# Mutational analysis of a minibinder against a Pedobacter sulfurtransferase

The target was a rhodanese-related sulfurtransferase from Pedobacter, possibly a single domain of it: MEILKWLTDWYKSNCDGDWEHSYGIKINTLDNPGWFVGIDLVDTKKDGKIINIKVDNTDDDWYSIKSEGSVFEGYGDSSKLPLLISKFKEFVESSNVQVLK

The starting design was an 82-residue minibinder: SREAARRRRIRLMRQVVRLADQVDNAELDGETFRRLNDALSEVAEAAITVGYEPETLGMLQHEIDRAQRKALRRHREWLAAQ

In silico complex, binder last:
Amino acid sequence: MEILKWLTDWYKSNCDGDWEHSYGIKINTLDNPGWFVGIDLVDTKKDGKIINIKVDNTDDDWYSIKSEGSVFEGYGDSSKLPLLISKFKEFVESSNVQVLK
Amino acid sequence: SREAARRRRIRLMRQVVRLADQVDNAELDGETFRRLNDALSEVAEAAITVGYEPETLGMLQHEIDRAQRKALRRHREWLAAQ
């Protein structure tokens, strides 16, 4: 199973005939070079959830992940796209709101 | 050169990330707020000159604006807690 299939399944699970009209996933290259990943959280299970991870080692090894509740935003160097998506998966699969189950 | 411009673009993005992190984590007293806000403004001006494509520049400017708004909000919270 590939991380892209997981992301596809997550996206599909949030398509309810309304959400995908206003929200979605954005993945762009940056010309520095690098990656941007933006994933809307509104009306998903992670709506309102917070993450803040920053790694800043070298020009070729850095990334930043942040959500203040409505959007998961990841930036990283040109090698980081799989890591950014994997961090989103970890964020979605976090059990911090499931501790009572 | 192209390589030098590329490295400046990388370093500005990393600097925005570092400044945003400081906005999130520092005690935003008046001196710290002014320093971070001024540094973010300086990066915003530098970004115009290093040759980002328009969409990348727009995304970077949006992130800088978000960080400056958060810095102001956190400074106001710090003032209210004094």
């Amino acid at each position: 199973m590939e991380i892209l299939k997981w992301l596809t399944d997550w996206y599909k699970s949030n398509c309810d005939g309304d959400w995908e009209h206003s929200y979605g996933i954005k993945i762009n290259t940056l010309d520095n070079p690098g990656w941007f990943v933006g994933i809307d959280l509104v009306d998903t299970k992670k709506d309102g959830k917070i993450i803040n991870i920053k790694v800043d080692n070298t020009d070729d090894d850095w990334y930043s992940i942040k959500s203040e509740g409505s959007v998961f935003e990841g930036y990283g160097d040109s090698s980081k796209l799989p890591l950014l998506i994997s961090k989103f998966k970890e964020f979605v699969e976090s059990s911090n709101v499931q501790v009572l189950k | 050169s192209r390589e030098a411009a590329r490295r400046r673009r990388i370093r500005l993005m990393r600097q925005v990330v570092r400044l945003a992190d400081q906005v999130d984590n520092a005690e935003l007293d008046g001196e710290t707020f002014r320093r971070l806000n001024d540094a973010l403004s300086e990066v915003a001006e530098a970004a115009i000159t290093v040759g980002y494509e328009p969409e990348t520049l727009g995304m970077l400017q949006h992130e800088i604006d978000r960080a400056q708004r958060k810095a102001l909000r956190r400074h106001r919270e710090w003032l209210a807690a004094q």

The site comprised a face of β-strands, bearing the target's Leu30, Phe36, Trp62 and Tyr75, and loops containing Asp31 and Asp59. The binder met it with helix 1, helix 3 and the loop preceding helix 3. All structures and effects were computed, and none was confirmed by experiment. Each binder mutant was compared with the working design, the best obtained up to that point.

## Arg9→Phe

Arg9→Phe in helix 1 weakened predicted binding. The arginine had hydrogen-bonded to the backbone of target Asp31 and lain against Asn32. Phenylalanine has no side-chain donor for that bond, and the mutant could not be placed reliably.

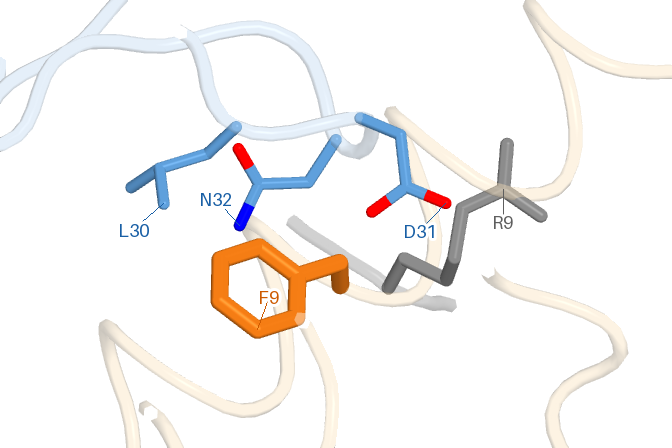
Arg9→Phe overlaid on the earlier pose near Leu30, Asp31 and Asn32, with the old side chain gray, the new one orange and target residues blue. In every panel, a dashed line is a polar contact in that particular model; the text goes by what most predictions agree on, which may be fewer bonds.

## Glu53→Thr

The loop mutation Glu53→Thr was predicted to be tolerated and was not retained. Threonine removed a negative charge beside target Asp31 while preserving the packing and main-chain hydrogen bond there, suggesting that the repulsion had cost little.

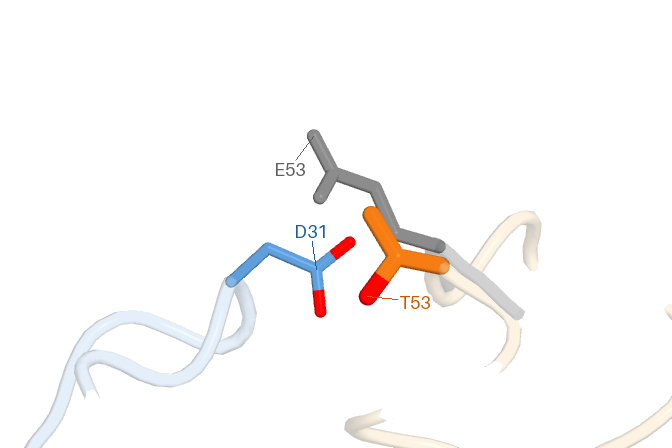
Glu53→Thr beside target Asp31.

## Ile10→Leu

Ile10→Leu in helix 1 left the modelled interaction essentially unchanged and was set aside. Leucine, an isomer of isoleucine, likewise rested on target Asn32 and Asp59. A new backbone hydrogen bond to Asn32 brought no evident benefit.

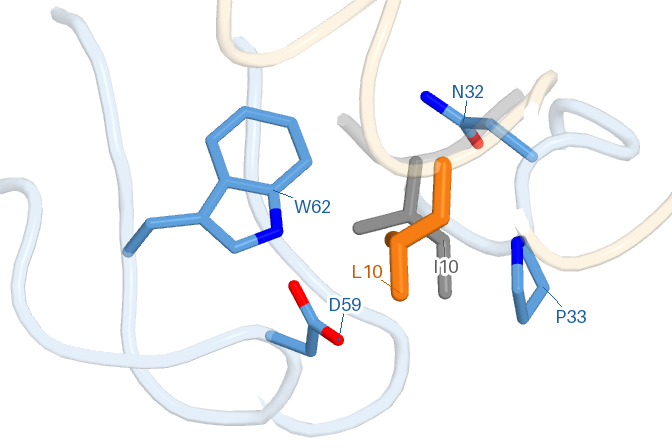
Ile10→Leu with target Asn32, Pro33, Asp59 and Trp62.

## Arg14→Gln

Predicted binding was weaker with Arg14→Gln. This helix 1 arginine had formed salt bridges with target Asp56 and Asp59 and packed against Thr58 and Trp62. The mutant's pose was uncertain, but neutral glutamine could not have reproduced the charge pairing.

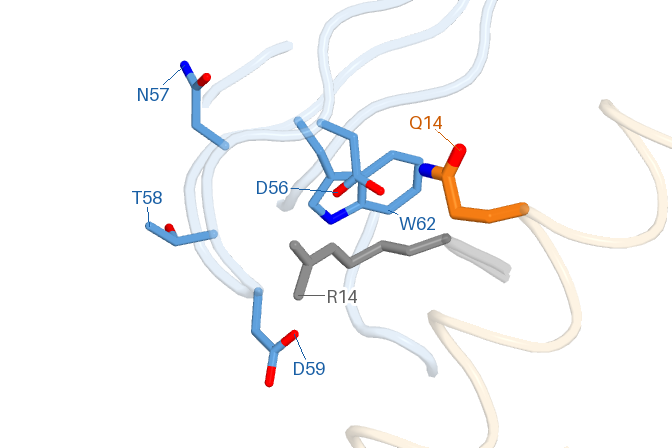
Arg14→Gln with target residues Asp56 to Asp59 and Trp62.

## Met59→His

Met59→His in helix 3 made the modelled interaction much stronger and entered the working design. Histidine kept methionine's packing on target Leu30 and Phe36 and also reached Tyr75, touching it and forming a hydrogen bond. A ring with polar nitrogens appeared well suited to this hydrophobic patch edged by a hydroxyl. Elsewhere, binder Ile10, Met13 and Tyr52 gained contacts with target Asn32.

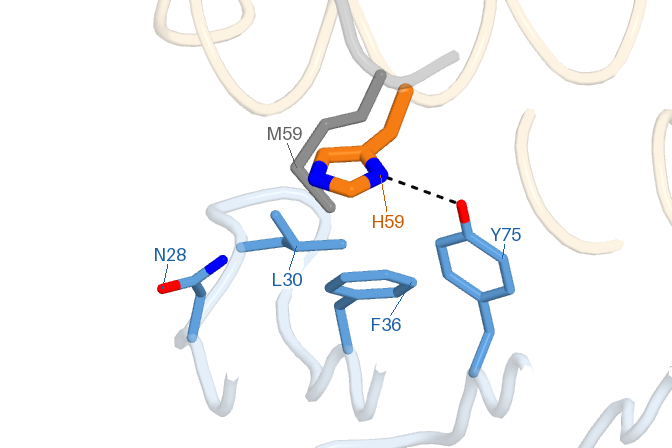
Met59→His among target Asn28, Leu30, Phe36 and Tyr75.

## Arg9→Tyr + Glu63→Ala

Arg9→Tyr + Glu63→Ala was predicted to be severely damaging, and no dependable pose emerged. It removed the arginine that bonded to the backbone of target Asp31, along with a helix 3 glutamate that, although close to target Glu73, had hydrogen-bonded to Tyr75. Either loss could have been responsible.

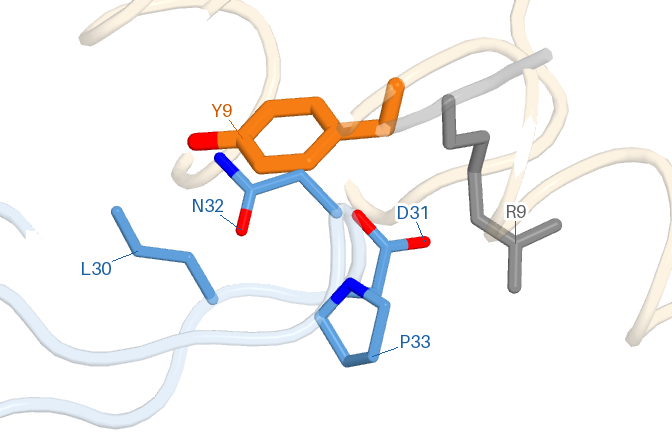
Arg9→Tyr superimposed on the earlier pose near target residues Leu30 to Pro33.

## Arg18→His

With Arg18→His in helix 1, the modelled interaction got weaker. Arginine had packed against target Asp56 and formed a salt bridge with it. Histidine, shorter and mostly uncharged, only grazed that residue, which probably explained the decline.

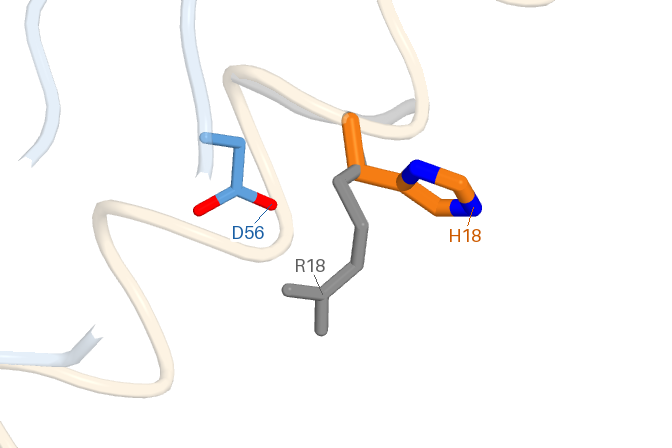
Arg18→His opposite target Asp56.

## Arg14→Gln in the His59 background

In the design carrying His59, Arg14→Gln sharply weakened predicted binding. Glutamine hydrogen-bonded to target Asp56 and still touched Asp59 and Trp62, but the salt bridges and the Thr58 contact were gone. A neutral hydrogen bond seemed a poor substitute for positive charge between the aspartates.

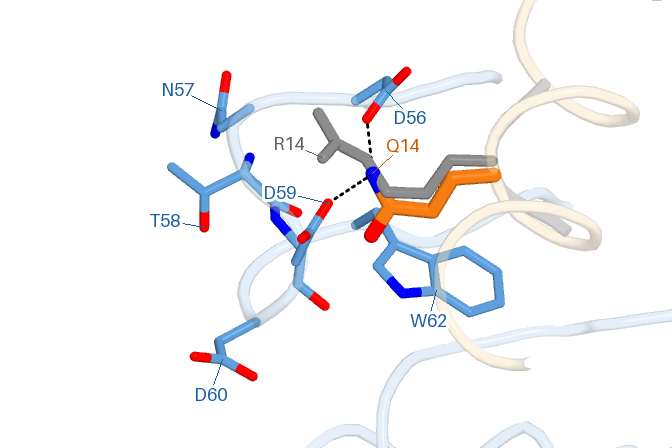
Arg14→Gln with target residues Asp56 to Asp60 and Trp62.

## Tyr52→Gln

The loop mutation Tyr52→Gln was predicted to be damaging. It exchanged ring packing on target Asn32 for a hydrogen bond to Asp31, while binder Arg9, Ile10 and Thr56 each lost a contact with this target loop. The ring may have helped to seat its neighbours.

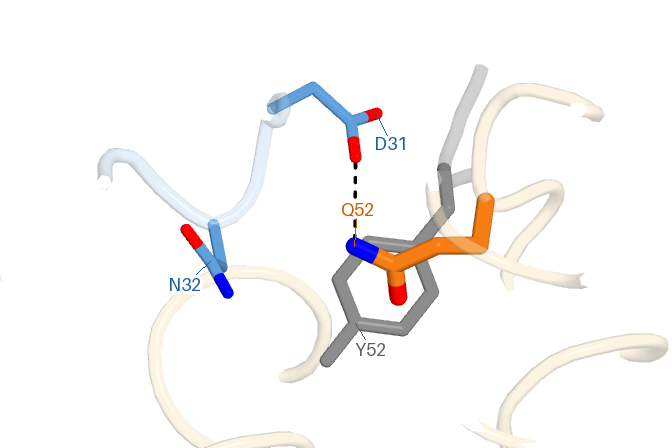
Tyr52→Gln beside target Asp31 and Asn32.

## Arg14→His

Predicted binding was much weaker with Arg14→His, and the model of the complex was unreliable. Histidine presumably lacked both the reach and the steady charge with which arginine had spanned target Asp56 and Asp59.

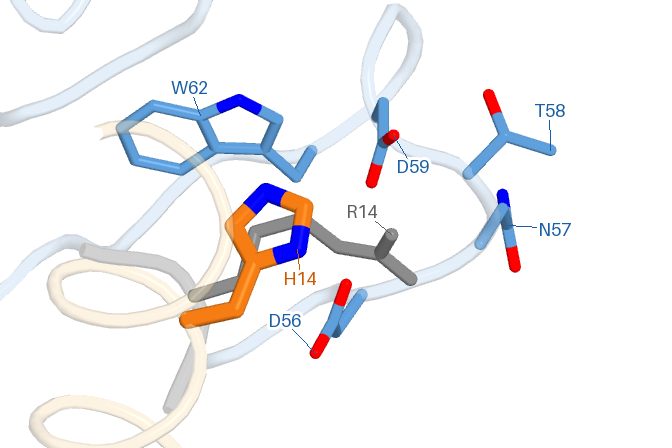
Arg14→His with target residues Asp56 to Asp59 and Trp62.

## Ile10→Tyr

Ile10→Tyr weakened the modelled interaction. Tyrosine preserved the backbone bond to target Asn32 and the packing on Pro33 but lost Asp59, and binder Met13 no longer touched Asn32. The ring may have fitted between these loops less well than a compact aliphatic group.

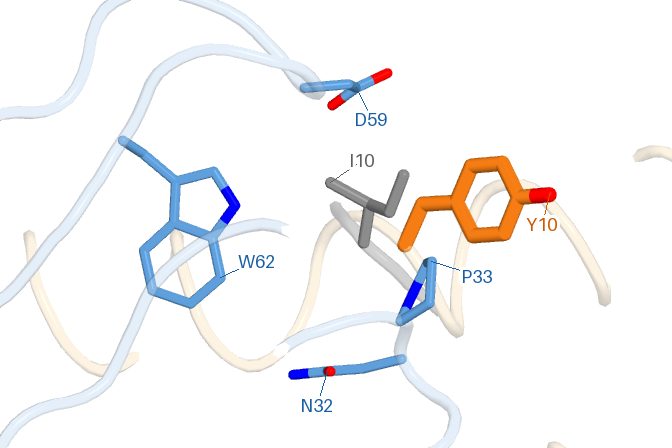
Ile10→Tyr with target Asn32, Pro33, Asp59 and Trp62.

## Arg14→Val

Arg14→Val was predicted to be highly damaging. Valine retained only the contact with target Trp62 and left Asp56 and Asp59 without this positive partner, suggesting that hydrophobic packing alone was insufficient here.

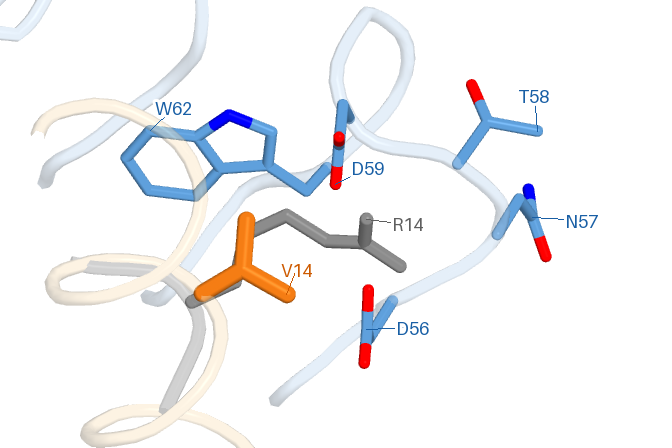
Arg14→Val with target residues Asp56 to Asp59 and Trp62.

## Met13→Asn

Met13→Asn in helix 1 greatly weakened predicted binding. Methionine had lain against target Asn32, Trp62 and Tyr75. No trustworthy pose was obtained, but a short, polar amide would probably have covered this largely aromatic surface poorly.

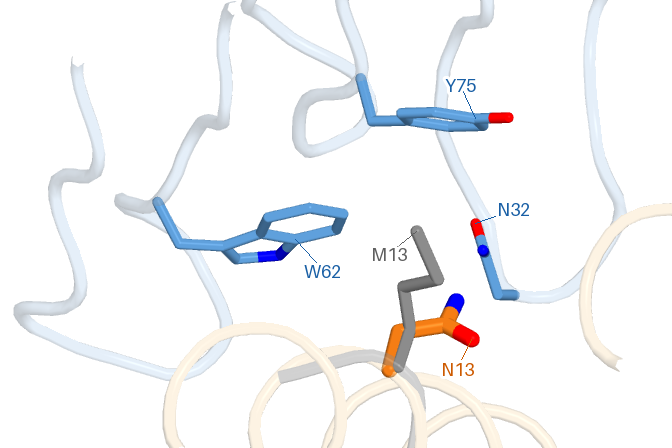
Met13→Asn overlaid on the earlier pose near target Asn32, Trp62 and Tyr75.

## Arg14→Phe + Asp24→Glu

The modelled interaction got far weaker with Arg14→Phe + Asp24→Glu, and the pose was unresolved. Asp24, also in helix 1, had hydrogen-bonded to target Asn52 and paired with Lys54. Losing Arg14 could account for the result, given its other replacements, but the effect of lengthening Asp24 was not isolated.

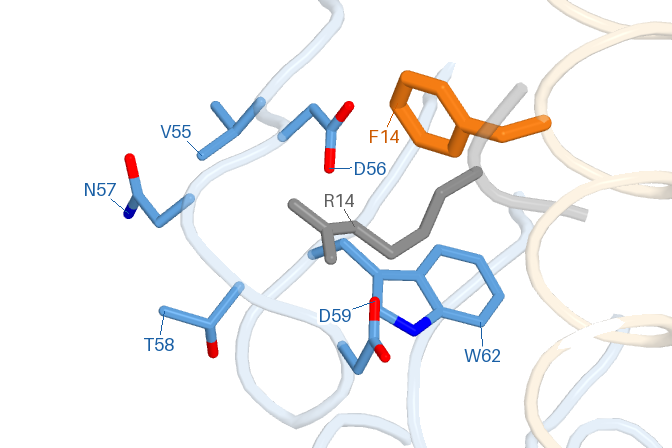
Arg14→Phe with target residues Val55 to Asp59 and Trp62.

## Met13→Trp

Predicted binding was much stronger with Met13→Trp, which was carried forward. Tryptophan touched the same target residues as methionine, namely Asn32, Trp62 and Tyr75, but its broad indole probably covered them more fully. This reading also fitted the loss seen with asparagine. Binder Arg9 gained a salt bridge to target Asp31, and binder Glu55 and Thr56 added packing on target Leu30 and Asp31, respectively.

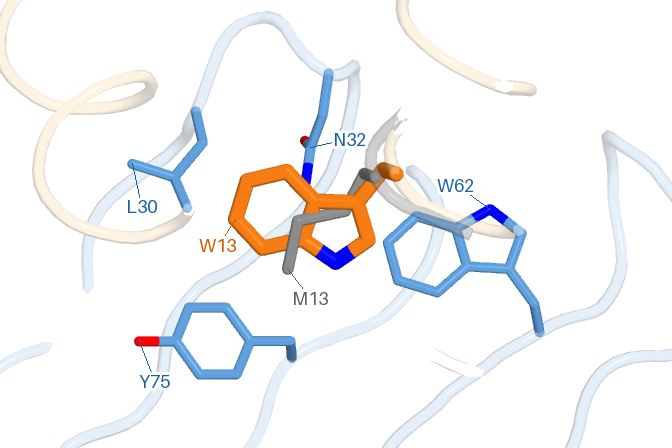
Met13→Trp among target Leu30, Asn32, Trp62 and Tyr75.

## Ile10→Gln

Ile10→Gln gave a weaker modelled interaction. Glutamine maintained isoleucine's contacts with target Asn32, Pro33 and Asp59, so these did not explain the result. Together with leucine and tyrosine, it suggested a preference for a medium-sized aliphatic side chain.

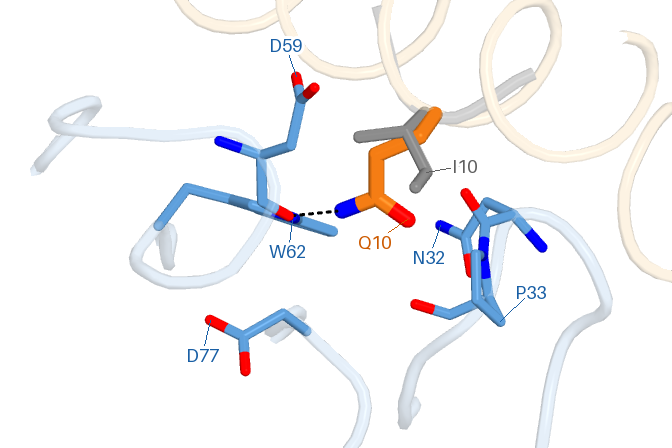
Ile10→Gln with target Asn32, Pro33, Asp59, Trp62 and Asp77.

## Val17→Ile + Glu53→Arg

Val17→Ile + Glu53→Arg was predicted to be advantageous, and both mutations joined the working design. In helix 1, the larger isoleucine kept valine's packing on target Lys54 and Ser64 and extended to Trp62. Arginine removed the like charge beside target Asp31 and hydrogen-bonded to the backbone of Thr29. Elsewhere, binder Arg6 gained a salt bridge to target Asp60, while binder Arg9 lost its bridge to Asp31. Neither mutation could be credited alone, although the earlier threonine result suggested that charge removal was not the whole explanation.

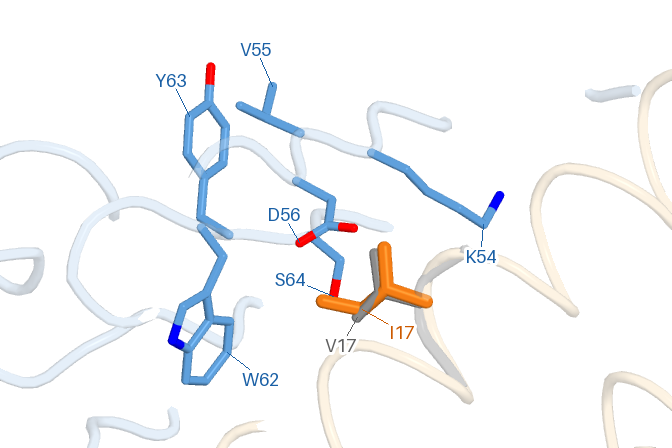
Val17→Ile with target Lys54, Asp56, Trp62, Ser64 and their neighbours.

## Asp21→Glu

Asp21→Glu in helix 1 was predicted to be tolerated and was not adopted. The longer acid converted a packing contact with target Lys54 into a salt bridge. This may have added little because binder Asp24 already paired with that lysine.

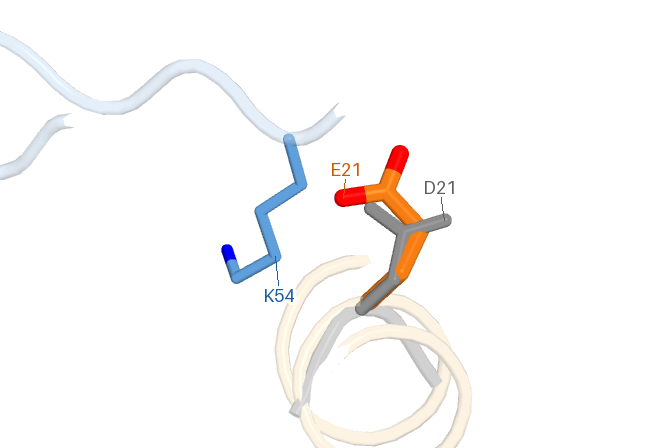
Asp21→Glu beside target Lys54.

## Thr56→Tyr + Lys70→Leu

Thr56→Tyr + Lys70→Leu in helix 3 made predicted binding far weaker. Threonine had hydrogen-bonded to the side chain and backbone of target Asp31. The bulkier tyrosine merely packed against Thr29, Leu30 and Asp31, and binder Arg53 lost its bond to Thr29. Leucine removed a like charge near target Lys66 but made no lasting contact. The lost hydrogen bonds were a plausible cause, although the mutations were not tested separately.

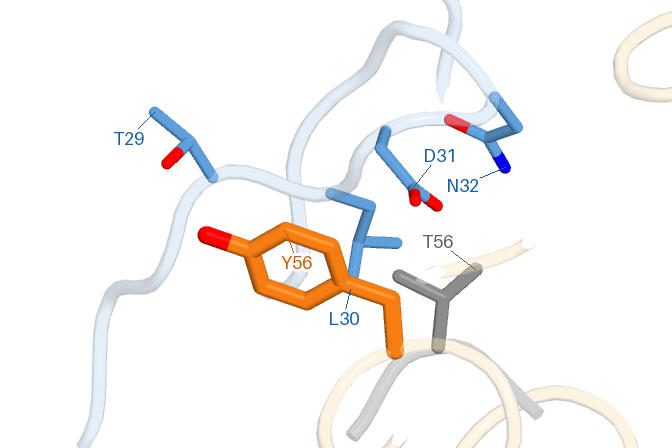
Thr56→Tyr with target residues Thr29 to Asn32.

## The final design and the target's preferences

The best design combined Met13→Trp, Val17→Ile, Glu53→Arg and Met59→His. Its interface was modelled with confidence, and its predicted binding was far stronger than at the start.

Final sequence: SREAARRRRIRLWRQVIRLADQVDNAELDGETFRRLNDALSEVAEAAITVGYRPETLGHLQHEIDRAQRKALRRHREWLAAQ

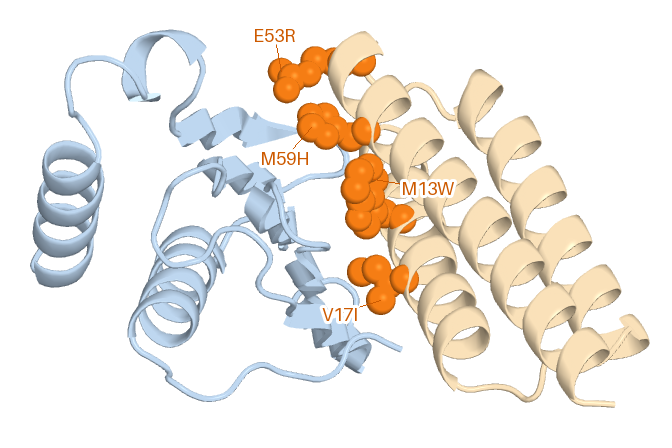
The final complex, with the target pale blue, the binder pale orange and side chains differing from the start as orange spheres.

The predictions favored rings over the target's hydrophobic strand face: a large tryptophan at binder position 13 against Trp62 and Tyr75, and a hydrogen-bonding histidine at 59 against Leu30, Phe36 and Tyr75. The acidic stretch from target Asp56 to Asp59 called for arginine at binder position 14, where every replacement was unfavorable, and preferred it to histidine at 18.

Around target Asp31 and Asn32, the models favored binder Arg9, an aliphatic residue at 10 and Tyr52. Support for a small hydrogen-bonding residue at 56, and for Ile17 with Arg53, came only from paired mutations. The changes to avoid, on these predictions, were removing positive charge opposite Asp56 and Asp59, placing a short polar residue at binder position 13, and putting aromatic rings at 9 or 10.